# Side-chain replacements in a minibinder against galactosyldiacylglycerol synthase

The target is a bacterial galactosyldiacylglycerol synthase.

Target sequence: MIKLKDKDTGLALDSITEEHLKFLVDQLEEESDEDQDYYLNQTTVDLFAAVDGADPALIDVLRKALNGREEMEIVWSRT

Starting binder: QIIEKFRKIIKNPKFLILLEKLLSNANKKRNDKKKFRRLIRSILNVIKFAIREQGGAHIHEFVDVLRELAEEFPEARDEIYSFIKRLMQ

Predicted starting complex, target first:
């Protein structure tokens, strides 16, 4: 279980699966577990939605997290 | 300008809209190395999808524009040239 948090507000966001995290890491070519924050914007989420194999549940979590903002940073952690 | 060159070879306007926004964001975030790198990866992914949707049409024109992109964003030159190499495999 991967917990997400809004870096700026500290508010807890929806949790995602390990498979969701792997997808994000693969799209960003980041080393797994070394970097625990992600910069997102509306355009990046739109691109993720167009990627083959993207889980709509992950896309929904990211769109809800942006909450109409143009951009944000999320922080993730394992429990 | 880079977006105008992509306009000549990308048929799907959705990808052009995404590219224009990503290029603008990459310029804005050039001083944030992490955010900039992520935006560059997103740009390259849109280009990859555009090429796939078009069945590889205009691949050499895409490579030419990608070289110009590396001139526009020299800090991402190595990543862009690595992407070009993967396209040509």

However plausible they look, all structures and binding effects here are computed predictions, not measurements.

## K29Y and R38Y

This pair is computed to be neutral, so the starting design remains the baseline. Binder Lys29 forms a salt bridge with target Glu71, which Tyr29 turns into a hydrogen bond. Binder Arg38 lies against target Leu28, Tyr38 and Tyr39, pairs with Glu30 and hydrogen-bonds to the Asp37 backbone. Its replacement keeps only the Leu28 and Tyr39 contacts but adds a hydrogen bond to target Thr44, so gains and losses may cancel.

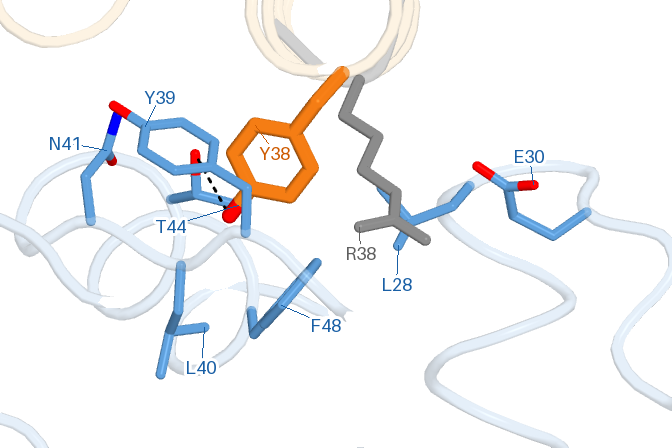
R38Y, with the old side chain in gray, the new one in orange, and target residues including Leu28, Tyr39 and Thr44 in blue. Here and below, any dashes link polar atoms that lie close in one sampled model; the text counts only contacts that most of the models share.

## R38Q

R38Q is computed to be strongly favorable and becomes the baseline. The glutamine gives up the salt bridge to target Glu30, stays against Leu28 and Tyr39, and hydrogen-bonds to the backbone of Tyr39 instead of Asp37. Binder Lys34 takes over the bond to the Asp37 backbone. The shorter amide probably fits this spot better, letting the binder engage the target's strand at two points.

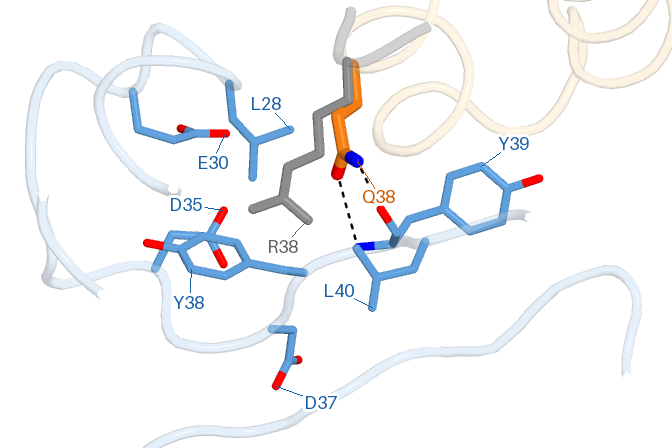
R38Q beside target Leu28, Glu30, Asp37 and Tyr39.

## K35L

Leucine here is computed to be strongly unfavorable and is dropped. Binder Lys35, on helix 3, rests against target Tyr39 and Glu73. The variant cannot be placed reliably on the target, so there are no new contacts to compare. Lysine plausibly suits the site by offering a hydrocarbon stem to the ring and a positive tip near the acid, whereas leucine offers only hydrocarbon.

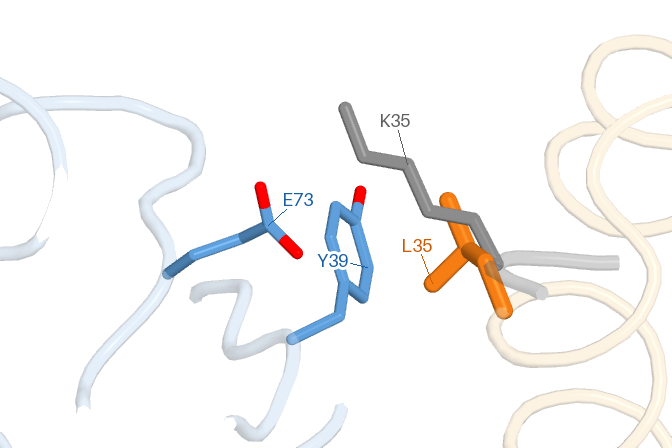
K35L with target Tyr39 and Glu73.

## N45V

The effect of N45V is computed to be neutral, and the baseline keeps Asn45. Valine exchanges a hydrogen bond to the target's Gln27 backbone for packing against Gln27 and Leu47. Meanwhile, binder Lys14 reaches target Ala50, and binder Phe49 loses target Leu47. It looks like an even trade.

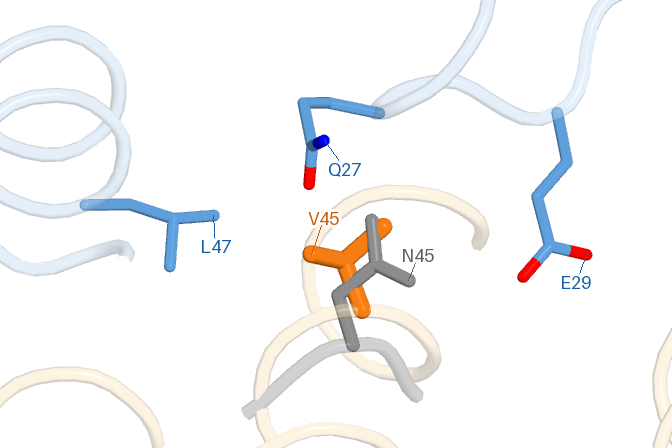
N45V near target Gln27, Glu29 and Leu47.

## K21Y and K35I

Together these are computed to be strongly unfavorable, and neither is kept. In the baseline, binder Lys21 touches target Thr43, while binder Lys35 meets target Tyr39 and Glu73. No dependable binding geometry emerges for the variant. Given K35L, losing Lys35 could be explanation enough, although the tyrosine may contribute.

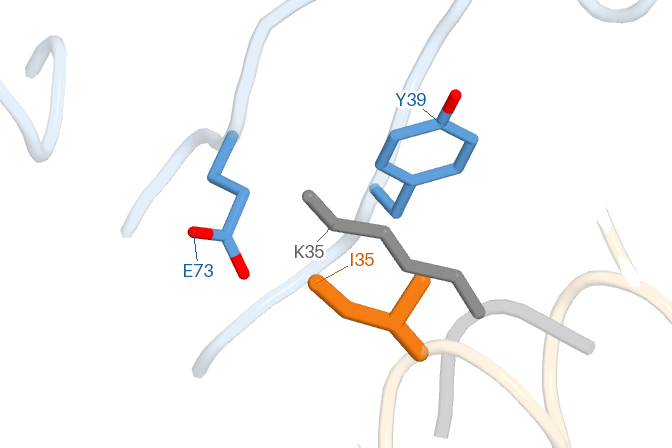
K35I next to target Tyr39 and Glu73.

## F6G and F49Q

This variant is computed to be favorable, and both replacements join the baseline. Binder position 6, on helix 1, has no lasting target contact with either residue. Binder Phe49 covers target Leu47 and Val51, whereas Gln49 touches only Val51, and nearby binder Asn45 gains a hydrogen bond to target Gln27. An aromatic ring seems dispensable at this edge, but the gain cannot be assigned to either replacement alone.

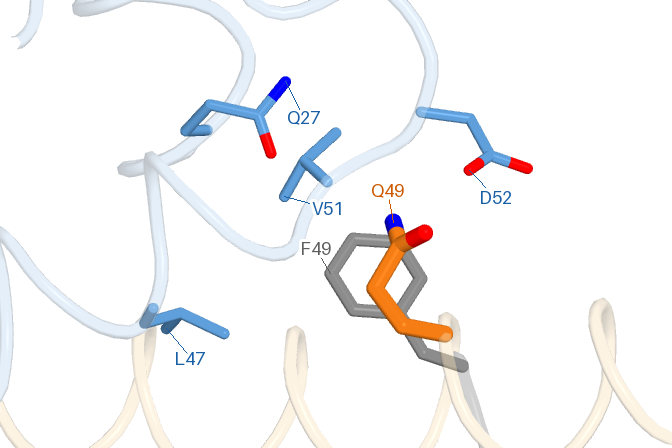
F49Q with target Gln27, Leu47 and Val51.

## L22F and E79K

The combination is computed to be neutral and is not carried forward. Binder Leu22 touches target Thr43, and phenylalanine extends that to Thr44 and Leu47. Binder Glu79 has no consistent partner, while Lys79 forms a salt bridge with target Glu30. However, binder Arg41 and Arg86 lose their bridges to target Glu30 and Glu29, respectively. The added charge may simply compete with its neighbors for the same acidic loop.

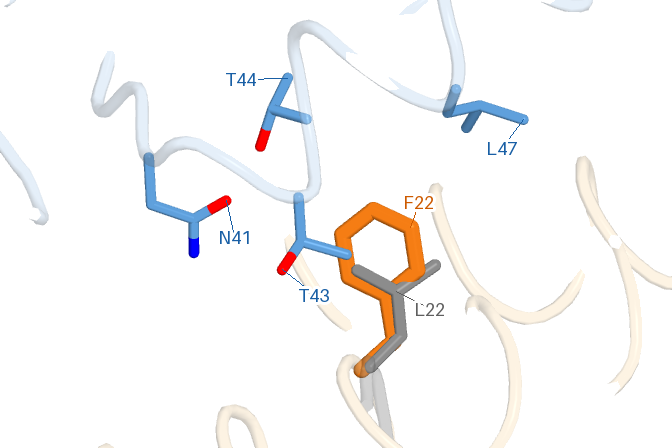
L22F beside target Thr43, Thr44 and Leu47.

## S42L

S42L is computed to make no real difference, so serine stays. Binder Ser42 only grazes target Thr44 and Leu47, while leucine sits against both and reaches Leu28. The contacts do not explain why the extra packing brings no predicted benefit.

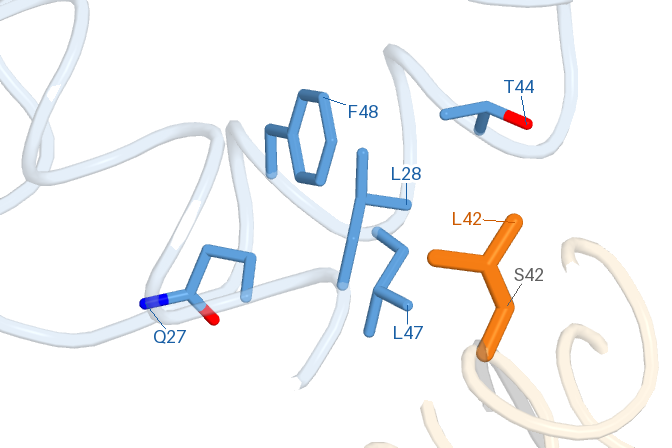
S42L among target Leu28, Thr44 and Leu47.

## Q38I and R41Q

These two are computed to be unfavorable, leaving the baseline unchanged. Binder Ile38 still contacts target Leu28 and Tyr39, but its side chain cannot make glutamine's hydrogen bond to the Tyr39 backbone. Binder Arg41 lies along target Glu29, bonds to its backbone and pairs with Glu30, whereas Gln41 merely brushes Leu28 and Glu29. Binder Lys35 also slips off target Glu73. Any of these losses could matter.

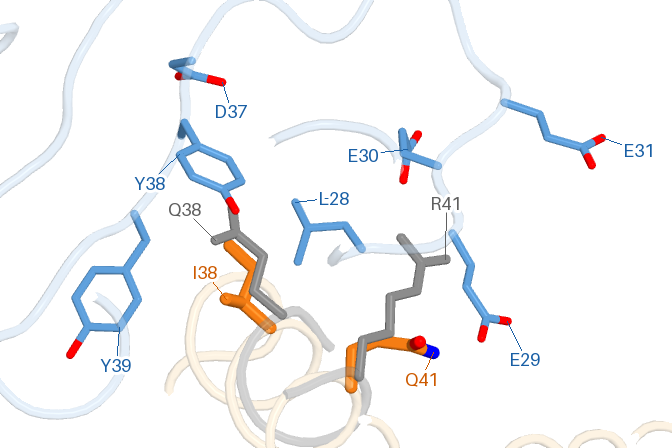
Q38I and R41Q with target Leu28, Glu29, Glu30 and Tyr39.

## N45W

Tryptophan at 45 is computed to be unfavorable and is discarded. Like the asparagine, it hydrogen-bonds to target Gln27, and it adds packing against Gln27, Leu47 and Val51. Yet binder Arg41 loses its bond to the target's Glu29 backbone. The bulky ring may nudge helix 3 enough to outweigh what it adds.

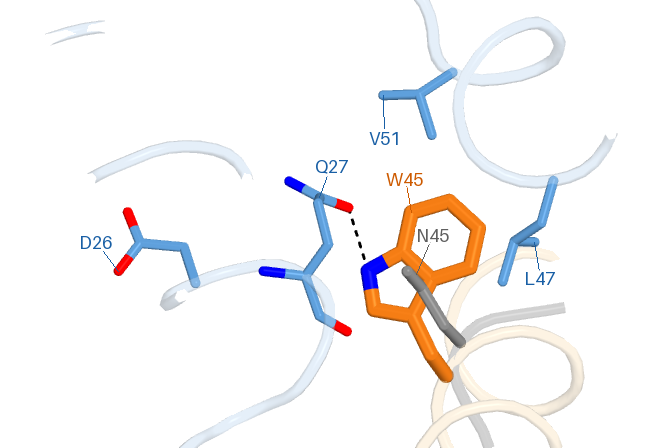
N45W near target Gln27, Leu47 and Val51.

## L22R and K34R

This pairing is computed to be strongly unfavorable, and the baseline stands. Before the change, binder Leu22 contacts target Thr43 and binder Lys34 forms a salt bridge with target Asp37. Afterward, the modelled complex is too uncertain to read. Arginine at 22 puts a charge where a nonpolar group sat, while at 34 it keeps the charge but alters reach and shape. Their effects cannot be separated.

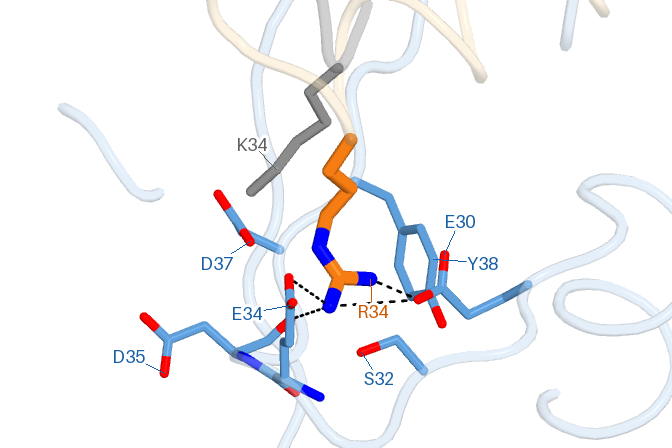
K34R beside target Asp35 and Asp37.

## K8V and R41I

The double replacement is computed to be favorable and becomes the baseline. Binder position 8 makes no persistent target contact before or after. Ile41 gives up arginine's hydrogen bond and salt bridge and instead nestles against target Leu28, Glu29 and Glu30. Binder Arg86 switches its salt bridge from target Glu29 to Glu30.

A compact hydrophobic group may suit Leu28 and the glutamates' carbon stems while Arg86 balances the charge. That fits the sparse contact made by Gln41, although a contribution from K8V cannot be excluded.

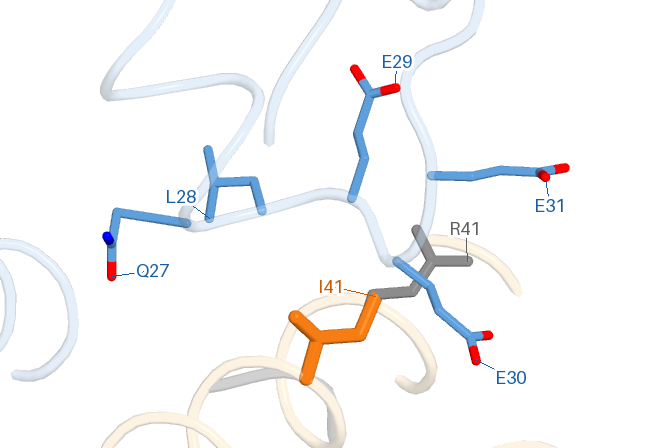
R41I with target Leu28, Glu29 and Glu30.

## L18H and L22F

Changing both leucines is computed to be strongly unfavorable, so both stay. Binder Leu18 lies against target Asp46 and Leu47, but histidine retains only Asp46. Phe22 now hardly reaches target Thr43, and binder Gln49 loses target Val51. Since L22F was tolerated in an earlier combination, suspicion falls on the more polar histidine and its lost Leu47 contact, though that replacement is not tested alone.

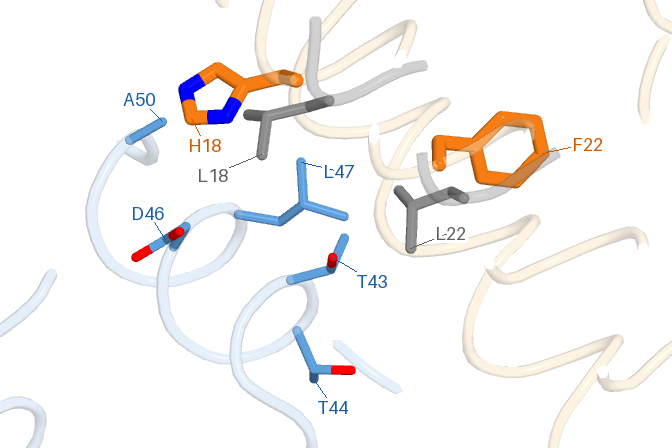
L18H and L22F facing target Thr43, Asp46 and Leu47.

## K21R

K21R is computed to be neutral and is not adopted. Both side chains rest on target Thr43, and both are long and positive, which probably makes them interchangeable here.

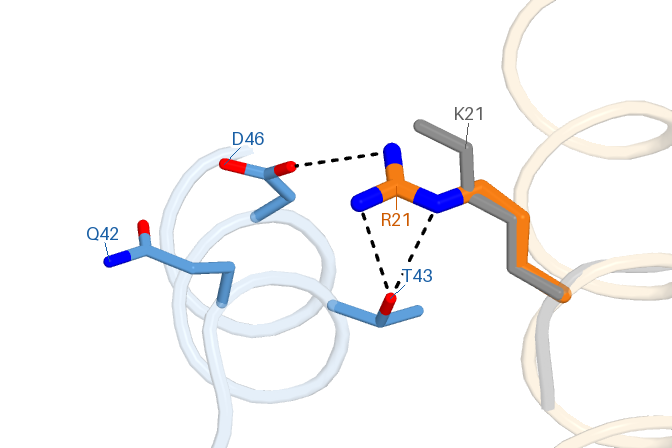
K21R near target Gln42, Thr43 and Asp46.

## K21T and Q49W

This variant is computed to be unfavorable and is set aside. Binder position 21 still touches target Thr43, and position 49 still touches target Val51, so the contacts offer no clear cause. The result agrees with the earlier hint that an aromatic at 49 is unhelpful, but both comparisons involve a second replacement.

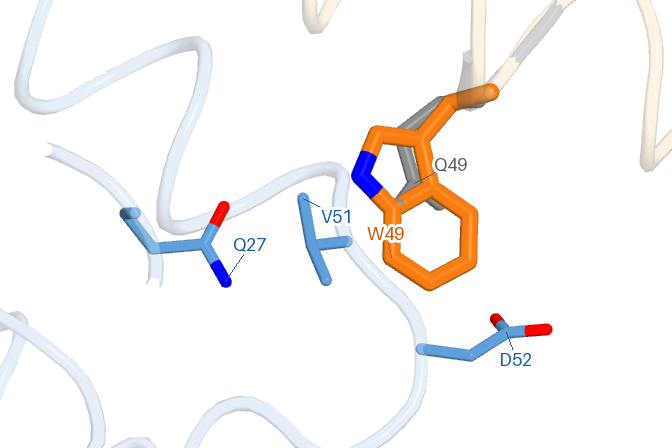
Q49W beside target Gln27, Val51 and Asp52.

## K29Q and N45I

Made together, these are computed to be unfavorable, and neither is retained. Binder Lys29 leans on target Tyr39 and pairs with Glu71, while the shorter, uncharged glutamine scarcely reaches either. Ile45 trades the bond to the target's Gln27 backbone for packing against Gln27 and Leu47, and binder Ile41 loses target Glu29 and Glu30. Valine made a similar trade at 45 without penalty, so the cost may come from losing Lys29 or from isoleucine's extra bulk.

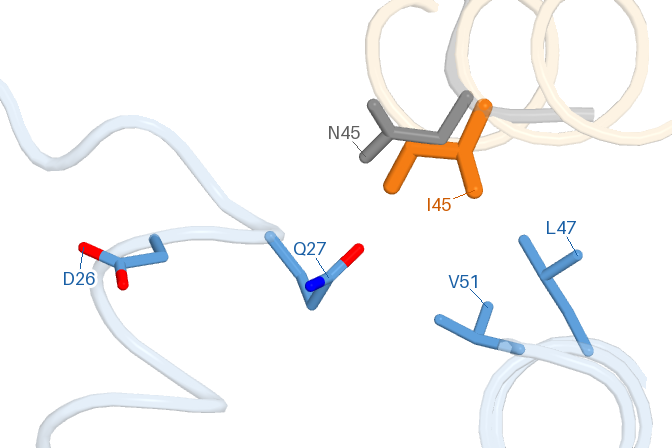
N45I with target Gln27, Leu47 and Val51.

## L18D and K35N

The outcome is computed to be strongly unfavorable, and the baseline is kept. Binder Leu18 contacts target Asp46 and Leu47, and binder Lys35 contacts target Tyr39 and Glu73, but the variant yields no trustworthy arrangement. Aspartate would bring negative charge toward target Asp46, and asparagine lacks lysine's length and charge. Either could be damaging.

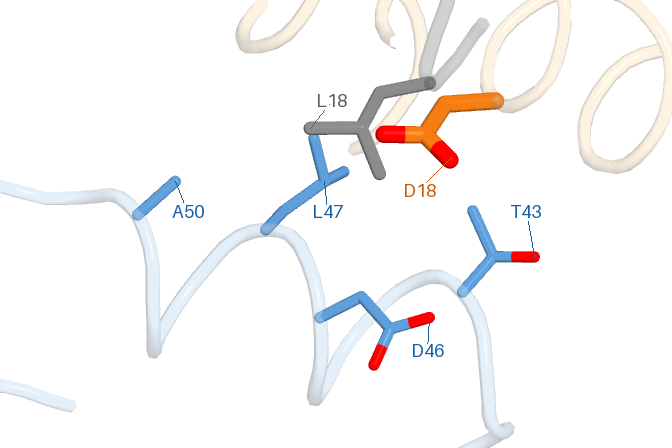
L18D near target Thr43, Asp46 and Leu47.

## The resulting design and what the target wants

The best design carries F6G, K8V, R38Q, R41I and F49Q. It is computed to be far more favorable than the start, and its interface is predicted with confidence.

Final sequence: QIIEKGRVIIKNPKFLILLEKLLSNANKKRNDKKKFRQLIISILNVIKQAIREQGGAHIHEFVDVLRELAEEFPEARDEIYSFIKRLMQ

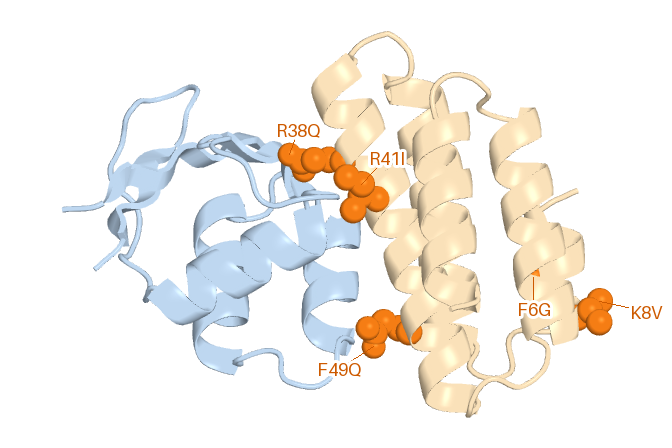
The whole final complex, with the target in pale blue, the binder in pale orange and the side chains that differ from the start as orange spheres.

The predictions favor a binder whose helix 3 grips the target strand around Tyr39. The clearest preferences, each backed by a single replacement, are glutamine at binder position 38, bonding to that backbone, and lysine at 35, against target Tyr39 and Glu73. Binder Leu39 adds packing, while Lys29 and Lys34 supply positive charge to target Glu71 and Asp37.

Around this center, the models favor aliphatic residues at binder positions 18, 22 and 46, facing the target helix that carries Thr43 and Leu47. Evidence from paired replacements supports isoleucine at 41, with binder Arg86 serving target Glu30, and glutamine at 49 against target Val51. A modest side chain, asparagine or valine, suits binder position 45.

The predictions argue against replacing binder Lys35 or putting tryptophan at 45 and, less certainly, against polar or charged residues at 18 and 22 and aromatics at 49. Extra packing alone, as at binder positions 42 and 45, does not improve predicted binding.